The target is the nucleoid-associated protein CA12_28400 from Alienimonas, possibly just one domain of it: MFGKLGGLGNMAALASNFGEIQKRIKEVHRKTGEMIVTGSAGEGAVEVDVTGHGEMVACRIAPALLSGPENVAQLQSLVIEASNDAGKKAKAAAKEMISREAEDLNVPGLGDMLAKVGM

The starting binder is a nanobody: QVQLVESGGGLVQAGGSLRLSCAASGSTSSIHSMGWYRQAPGKQRELVAVIRSDGTTYYADSVEGRSTISSDNAKNTVYLQLSSLKPEDTAVYYCNANLSKEFIYISEDGYWGQGTQVTVSS

Structure prediction before any mutation:
Amino acid sequence: MFGKLGGLGNMAALASNFGEIQKRIKEVHRKTGEMIVTGSAGEGAVEVDVTGHGEMVACRIAPALLSGPENVAQLQSLVIEASNDAGKKAKAAAKEMISREAEDLNVPGLGDMLAKVGM
Amino acid sequence: QVQLVESGGGLVQAGGSLRLSCAASGSTSSIHSMGWYRQAPGKQRELVAVIRSDGTTYYADSVEGRSTISSDNAKNTVYLQLSSLKPEDTAVYYCNANLSKEFIYISEDGYWGQGTQVTVSS
């Protein structure tokens, strides 16, 4: 019920929570950076770990893929696939964490706003 | 089912070193990673280091280059070696066991130890 006159109550609620909202934004950013998510390809032959900020922090490759130059194209394809898988999972996990943190503040729309800001 | 016991905390001078230990018991085969988190007074618990069952390690920026996490699988024990300690490293250090292979993040769903105090004097 957000109209010009009807929205004064919502604006007052947002203002009264402003300091807590800023604090929660900082905590969400830190928590997503501490999150580590694994993507994989080739039935685990390539695994990639990324943070909730999208930074790649580990890569594990099955030794069989390193046995000769004939495997280069396969390795390249699996690395791309594993990296994309990790990215999708990390985005979903970060969104879930953001939603959970936003619910604790009981501010309508906050979760969507936090997800857009830097997640 | 999983119990974690930390040890090795204490008082150290700035620039010093300390080794923390975390022994796991119970249904330890379900553990996919173990890690250390810390909480300073008035702050939220934050990541320090994590080691996966395959030996892969991760470090928070604040301790990278000054810490080493390792494991002794025969003893179901994980160690955190801290060096070049600073007063800002003062905190309660908690051991954590994570049951998820694909997701490692601070949560209340894993198993936690009781914590061990580390105090770094200037």

The site centres on target strands carrying Ile36, Val37, Thr38, Glu47, Asp49, Val57 and Arg60. Beside them lie Met35 in a loop and helical residues including Glu34, Lys89 and Ala93. The nanobody meets this surface with its CDR2 and CDR3 loops and part of its framework. Numbering runs sequentially along each chain, without an antibody scheme.

All structures and binding effects here are computed, and however plausible they look, none has been measured. Each candidate is built from, and compared with, the best design so far, called the working design.

## L99P

Q: What is the predicted binding consequence of L99P?

A: Decline. Neither leucine nor proline at this CDR3 position keeps a steady contact with the target, so the interface offers no explanation. Proline may restrict the loop's shape. Leu99 stays.

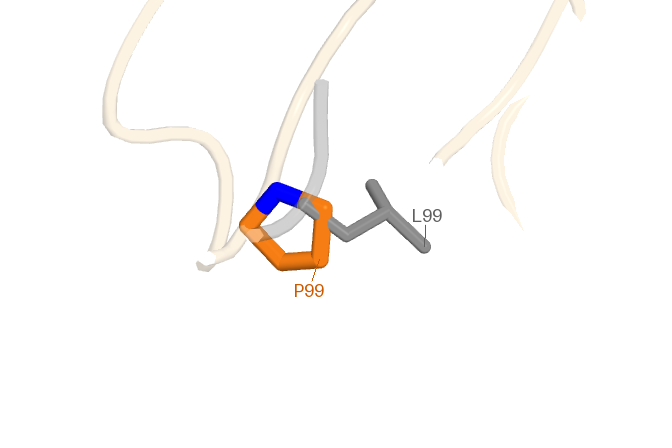
L99P, with no target residue near enough to draw; close-ups show old side chains in gray, new ones in orange and target residues in blue. Only one of the repeated predictions is pictured each time, with dashes for its possible hydrogen bonds; the description keeps to bonds found in a majority of the models.

## D54S

Q: Should D54S be considered a downgrade from the working design?

A: Yes, a large predicted downgrade. Asp54 in CDR2 forms a salt bridge with the target's Arg60, despite sitting near the like-charged Glu47. With serine, no reliable binding arrangement emerges. The bridge probably outweighs the repulsion, and Asp54 is retained.

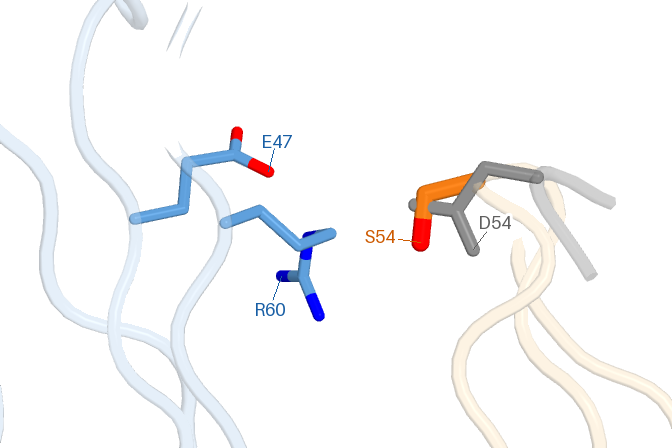
D54S beside target residues Glu47 and Arg60.

## R52Y and T56E

Q: Does the candidate with R52Y and T56E outperform the working design?

A: No, it is predicted to underperform badly. In CDR2, Arg52 hydrogen-bonds to the target's Thr38, and Thr56 to its Arg60. A glutamate might seem a natural partner for Arg60, yet this candidate cannot be placed with confidence. Either substitution could be responsible, and both are dropped.

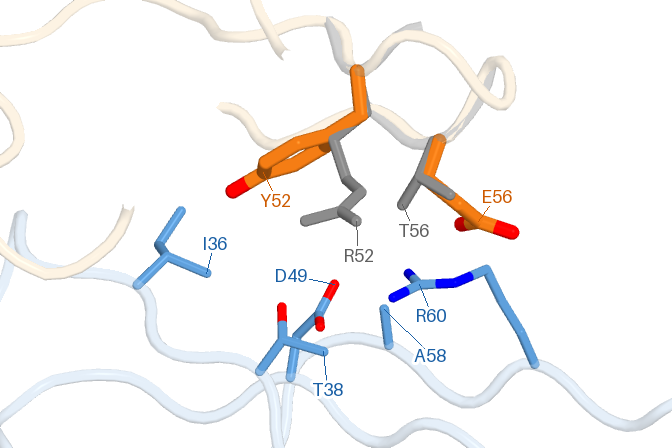
R52Y and T56E overlaid on the earlier pose, near target Thr38, Asp49 and Arg60.

## K101R

Q: Is K101R affinity-enhancing, affinity-reducing or affinity-neutral?

A: Affinity-enhancing, by prediction. Lys101 in CDR3 only grazes the target's Thr38 and Glu47, whereas arginine forms a salt bridge with Glu47. Its longer reach and broad guanidinium group likely make the difference, even with the target's positive Arg60 nearby. K101R joins the working design.

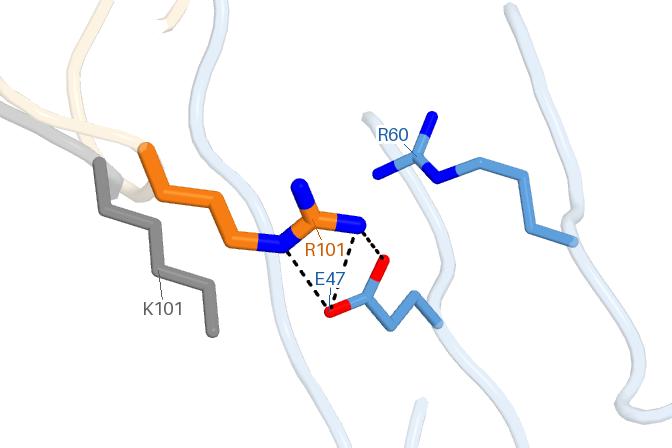
K101R beside target Glu47 and Arg60.

## R101S and I104A

Q: Would R101S with I104A hurt how the nanobody sticks to the target?

A: Yes, the pair is predicted to hurt a great deal. Arg101 bridges to the target's Glu47, while Ile104, also in CDR3, shares a backbone hydrogen bond with the target's Ile36. Shrinking both leaves the binding mode uncertain. Serine cannot make the bridge, and alanine may support the backbone pairing less well, but their effects cannot be separated. Neither is kept.

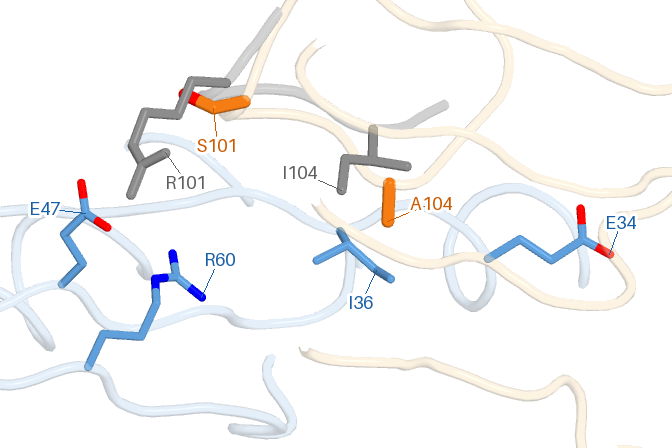
R101S and I104A overlaid on the earlier pose, near target Ile36, Glu47 and Arg60.

## R52E

Q: What, in brief, does R52E do to predicted binding?

A: A steep decline. In the working design, Arg52 hydrogen-bonds to the target's Thr38, forms a salt bridge with Asp49 and lies against Arg60. Glutamate gives no dependable pose. Reversing the charge might suit Arg60, but it would also set an acid near Asp49. Arg52 stays.

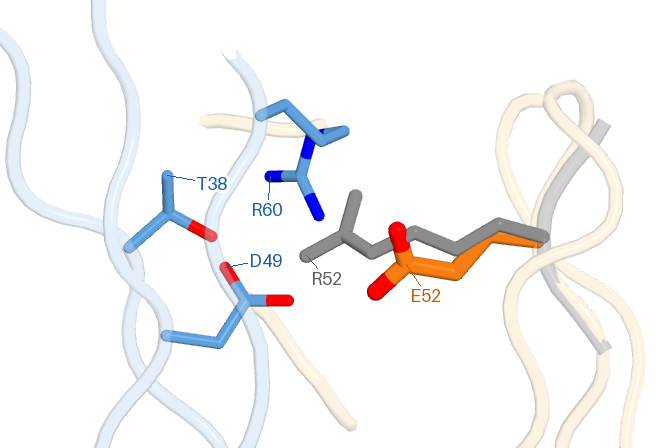
R52E overlaid on the earlier pose, with target Thr38, Asp49 and Arg60.

## R52K

Q: Does R52K count as a downgrade?

A: Yes, a severe one in the prediction. Lysine preserves the positive charge, yet the complex is again unresolved. Charge alone is evidently insufficient. Arginine's flat tip, with its several hydrogen-bond donors, may be what lets it engage the target's Thr38 while resting on Arg60. The substitution is rejected.

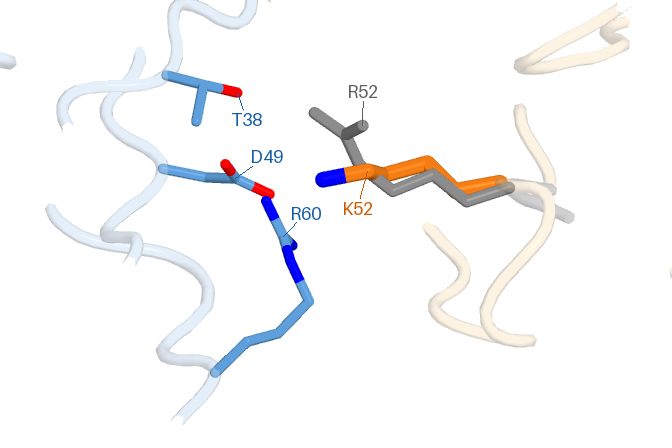
R52K overlaid on the earlier pose, with target Thr38, Asp49 and Arg60.

## R101K and I104W

Q: Does combining R101K and I104W beat the working design at binding?

A: No, it is expected to fall far short. The arginine that bridges to the target's Glu47 is gone, a bulky ring replaces the isoleucine paired with Ile36, and no convincing pose remains. The starting design docks with Lys101 and differs from this candidate only at 104, so tryptophan is the likelier cause of the lost pose. Both substitutions are discarded.

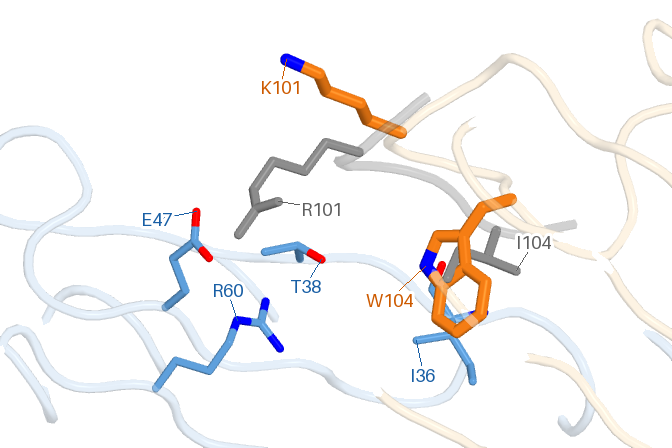
R101K and I104W with target Ile36, Thr38, Glu47 and Arg60.

## F103L

Q: Does F103L enhance affinity, reduce it or leave it alone?

A: It is predicted to be about neutral. Phe103 in CDR3 packs against the target's Val37 and Ala93. Leucine only brushes those residues, along with Met35 and Ile36. A smaller hydrophobic side chain seems adequate here, but with no clear gain, Phe103 remains.

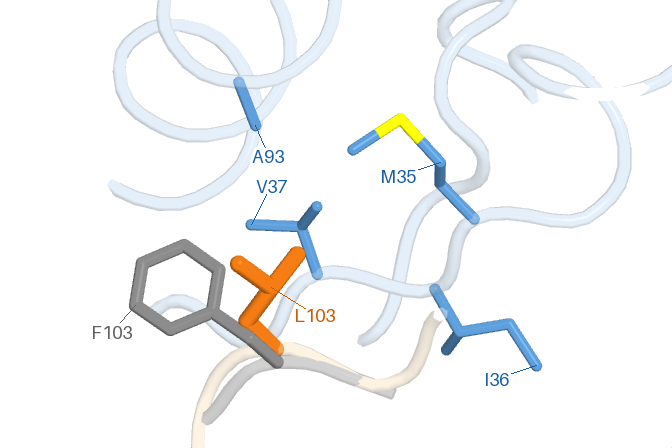
F103L among target Met35, Ile36, Val37 and Ala93.

## R52N

Q: Would R52N weaken the nanobody's hold?

A: Yes, it is predicted to weaken it greatly. Asparagine can form hydrogen bonds, but it is neutral and probably too short to reproduce Arg52's contacts with the target's Thr38, Asp49 and Arg60. The candidate finds no trustworthy placement and is set aside.

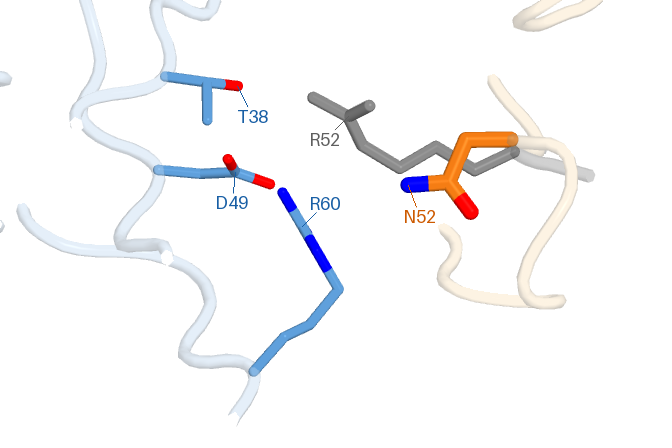
R52N overlaid on the earlier pose, with target Thr38, Asp49 and Arg60.

## D54E and L99P

Q: Which word sums up the predicted effect of D54E together with L99P?

A: Improvement. Glu54 keeps aspartate's salt bridge with the target's Arg60 and now also packs against that residue, though it comes near the like-charged Glu47. The nanobody's Thr56 regains a hydrogen bond to Arg60, while Pro99 makes no lasting target contact.

The longer acid is a plausible source of the gain, since L99P alone fares worse in the starting design. However, D54E is never tested alone, and the two may depend on each other. Both enter the working design.

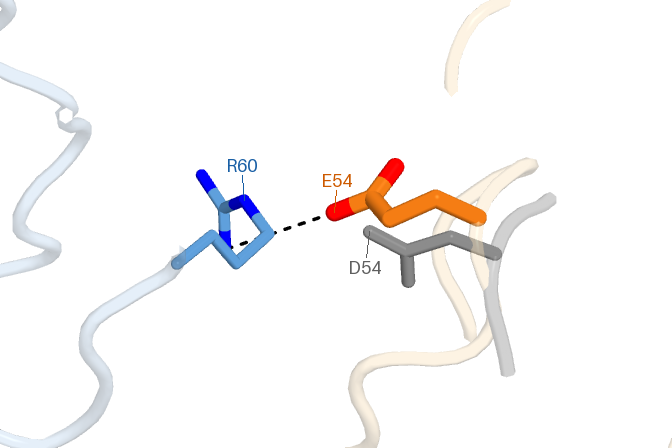
D54E beside target Arg60.

## R52W

Q: Is R52W a step down from the working design?

A: Yes, a long way down in predicted binding. Arg52 hydrogen-bonds to the target's Thr38 and rests on Arg60. With tryptophan, the nanobody docks differently, and the ring lies against Met113, Lys116 and Val117 near the target's C-terminus. These contacts apparently do not make up for the original arrangement, so Arg52 is kept.

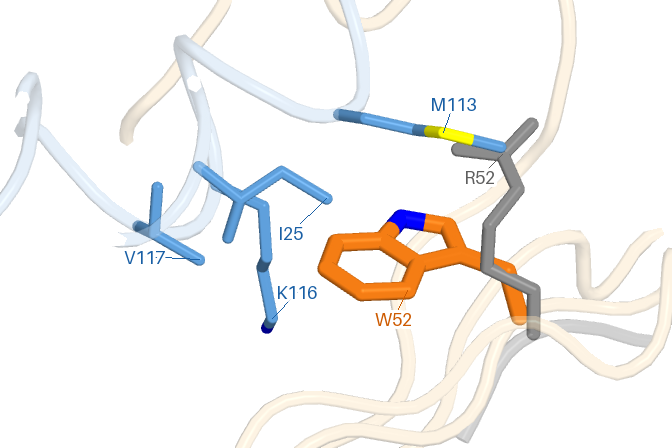
R52W near target Met113, Lys116 and Val117, with the old binder overlaid on the new pose.

## G110N

Q: Does the G110N candidate outperform the working design?

A: Yes, it is predicted to outperform it. Neither glycine nor asparagine at this CDR3 position holds a contact with the target. Elsewhere in the loop, Tyr105 takes up packing against the target's Ala93 as Phe103 gives it up. Replacing a flexible glycine may subtly reshape the loop, though the contacts do not establish a cause. G110N is carried forward.

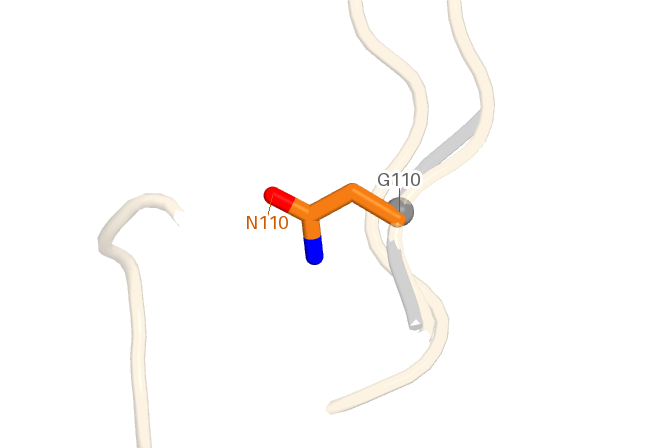
G110N, with no target residue near enough to draw.

## Y105M

Q: Which category fits Y105M: enhancing, reducing or neutral?

A: Roughly neutral for predicted affinity. Tyr105 in CDR3 lies against the target's Met35 and Ala93, and methionine retains only the Met35 contact. Hydrophobic contact with Met35 may be enough, without a ring or hydroxyl. The working design keeps Tyr105.

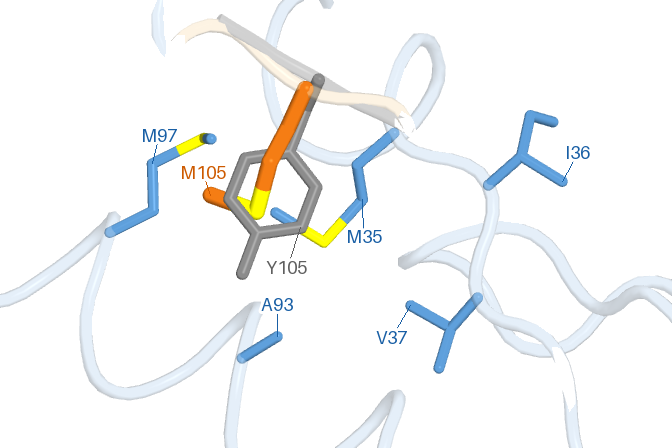
Y105M among target Met35, Val37, Ala93 and Met97.

## E102I

Q: Would E102I hurt binding?

A: Yes, it is expected to hurt badly. Glu102 in CDR3 pairs its backbone with the target's Thr38 and forms a salt bridge with Lys89. Isoleucine could in principle keep the backbone bond, but it has no charge to offer Lys89, which may be why no firm pose is found. Glu102 stays.

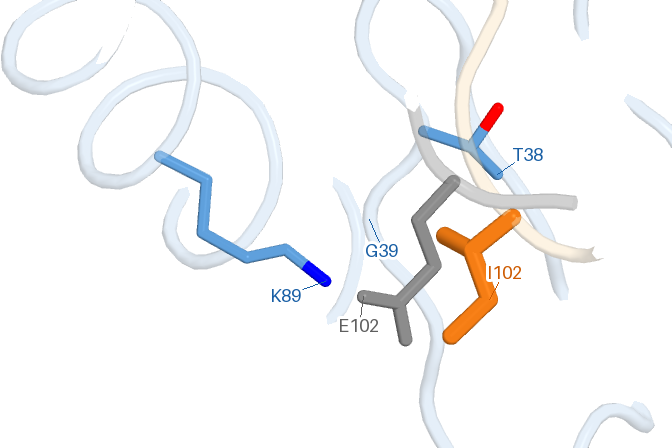
E102I overlaid on the earlier pose, near target Thr38 and Lys89.

## T56K

Q: In short, what is the modelled binding consequence of T56K?

A: A sharp decline. Thr56 now makes only glancing contact with the target's Asp49, Ala58 and Arg60, yet lysine leaves the docking uncertain. A long, positive side chain could crowd this spot or repel Arg60. The earlier candidate carrying Glu56 also fares poorly, though it changes Arg52 too. Thr56 is retained.

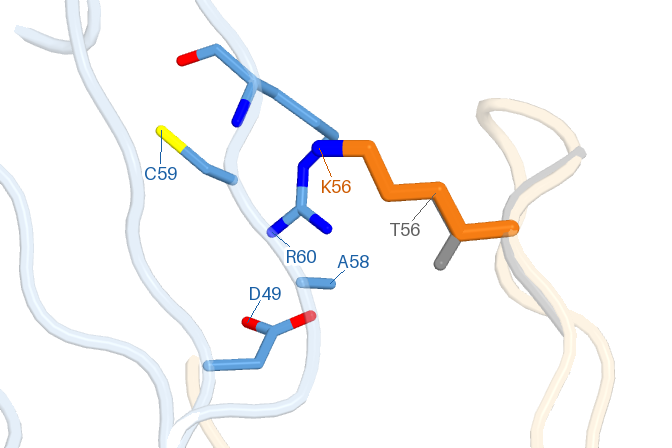
T56K overlaid on the earlier pose, near target Asp49, Ala58 and Arg60.

## I104F

Q: Should we regard I104F as a downgrade?

A: Yes, a major predicted downgrade. Ile104 both packs against the target's Ile36 and hydrogen-bonds to its backbone. Phenylalanine keeps the bond but loses the packing, and the neighbouring Tyr105 loses its contact with the target's Ala93. Together with the alanine and tryptophan candidates, this suggests a need for isoleucine's size and branched shape, which also favors extended backbones. Ile104 stays.

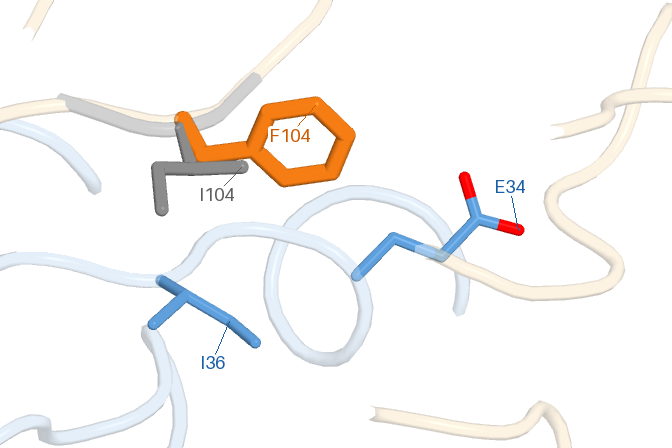
I104F beside target Glu34 and Ile36.

## R101F

Q: Does R101F bind better than the working design?

A: No, it is predicted to do far worse. Phenylalanine offers bulk but cannot replace Arg101's salt bridge with the target's Glu47, and the candidate has no credible pose. This fits the view that the position needs a positive charge with enough reach. Arg101 remains.

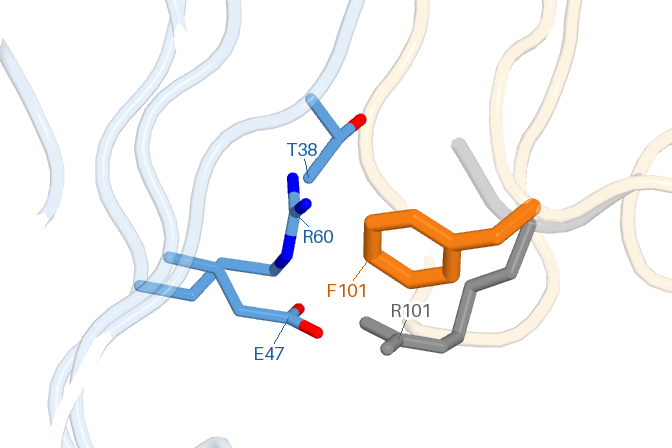
R101F overlaid on the earlier pose, with target Thr38, Glu47 and Arg60.

## What this target wants

The best design carries D54E, L99P, K101R and G110N. It has a confidently modelled interface and is predicted to bind far better than the starting nanobody.

Its sequence is: QVQLVESGGGLVQAGGSLRLSCAASGSTSSIHSMGWYRQAPGKQRELVAVIRSEGTTYYADSVEGRSTISSDNAKNTVYLQLSSLKPEDTAVYYCNANPSREFIYISEDNYWGQGTQVTVSS

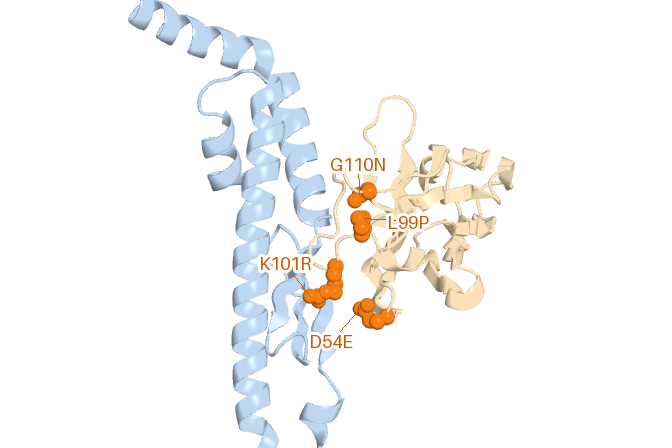
The final complex, with the target in pale blue, the binder in pale orange and the side chains that differ from the start as orange spheres.

The predictions favor a CDR3 that pairs backbone to backbone with the target's strand, Glu102 with Thr38 and Ile104 with Ile36. Charged partners support that pairing: an arginine at binder position 101 for the target's Glu47, and an acid at 102 for Lys89. Position 104 does best with isoleucine. The hydrophobic positions 103 and 105, over the target's Val37, Met35 and Ala93, are more forgiving and accept leucine and methionine respectively.

In CDR2, the predictions favor arginine at 52 for the target's Thr38, an acid at 54 for Arg60, and keeping the small Thr56. Glu54 is adopted only alongside Pro99, while Asn110 appears to help indirectly. The binder's Tyr58 contacts the target's Ile36, Asp49 and Val57, and framework residues Gln44 and Leu47 meet the helix bearing Glu27, Lys31 and Glu34, but none of these binder positions is varied.

The changes to avoid, on these predictions, are replacing Arg52 even with lysine, removing the charge at 54, 101 or 102, placing lysine at 56, and putting an aromatic ring at 104.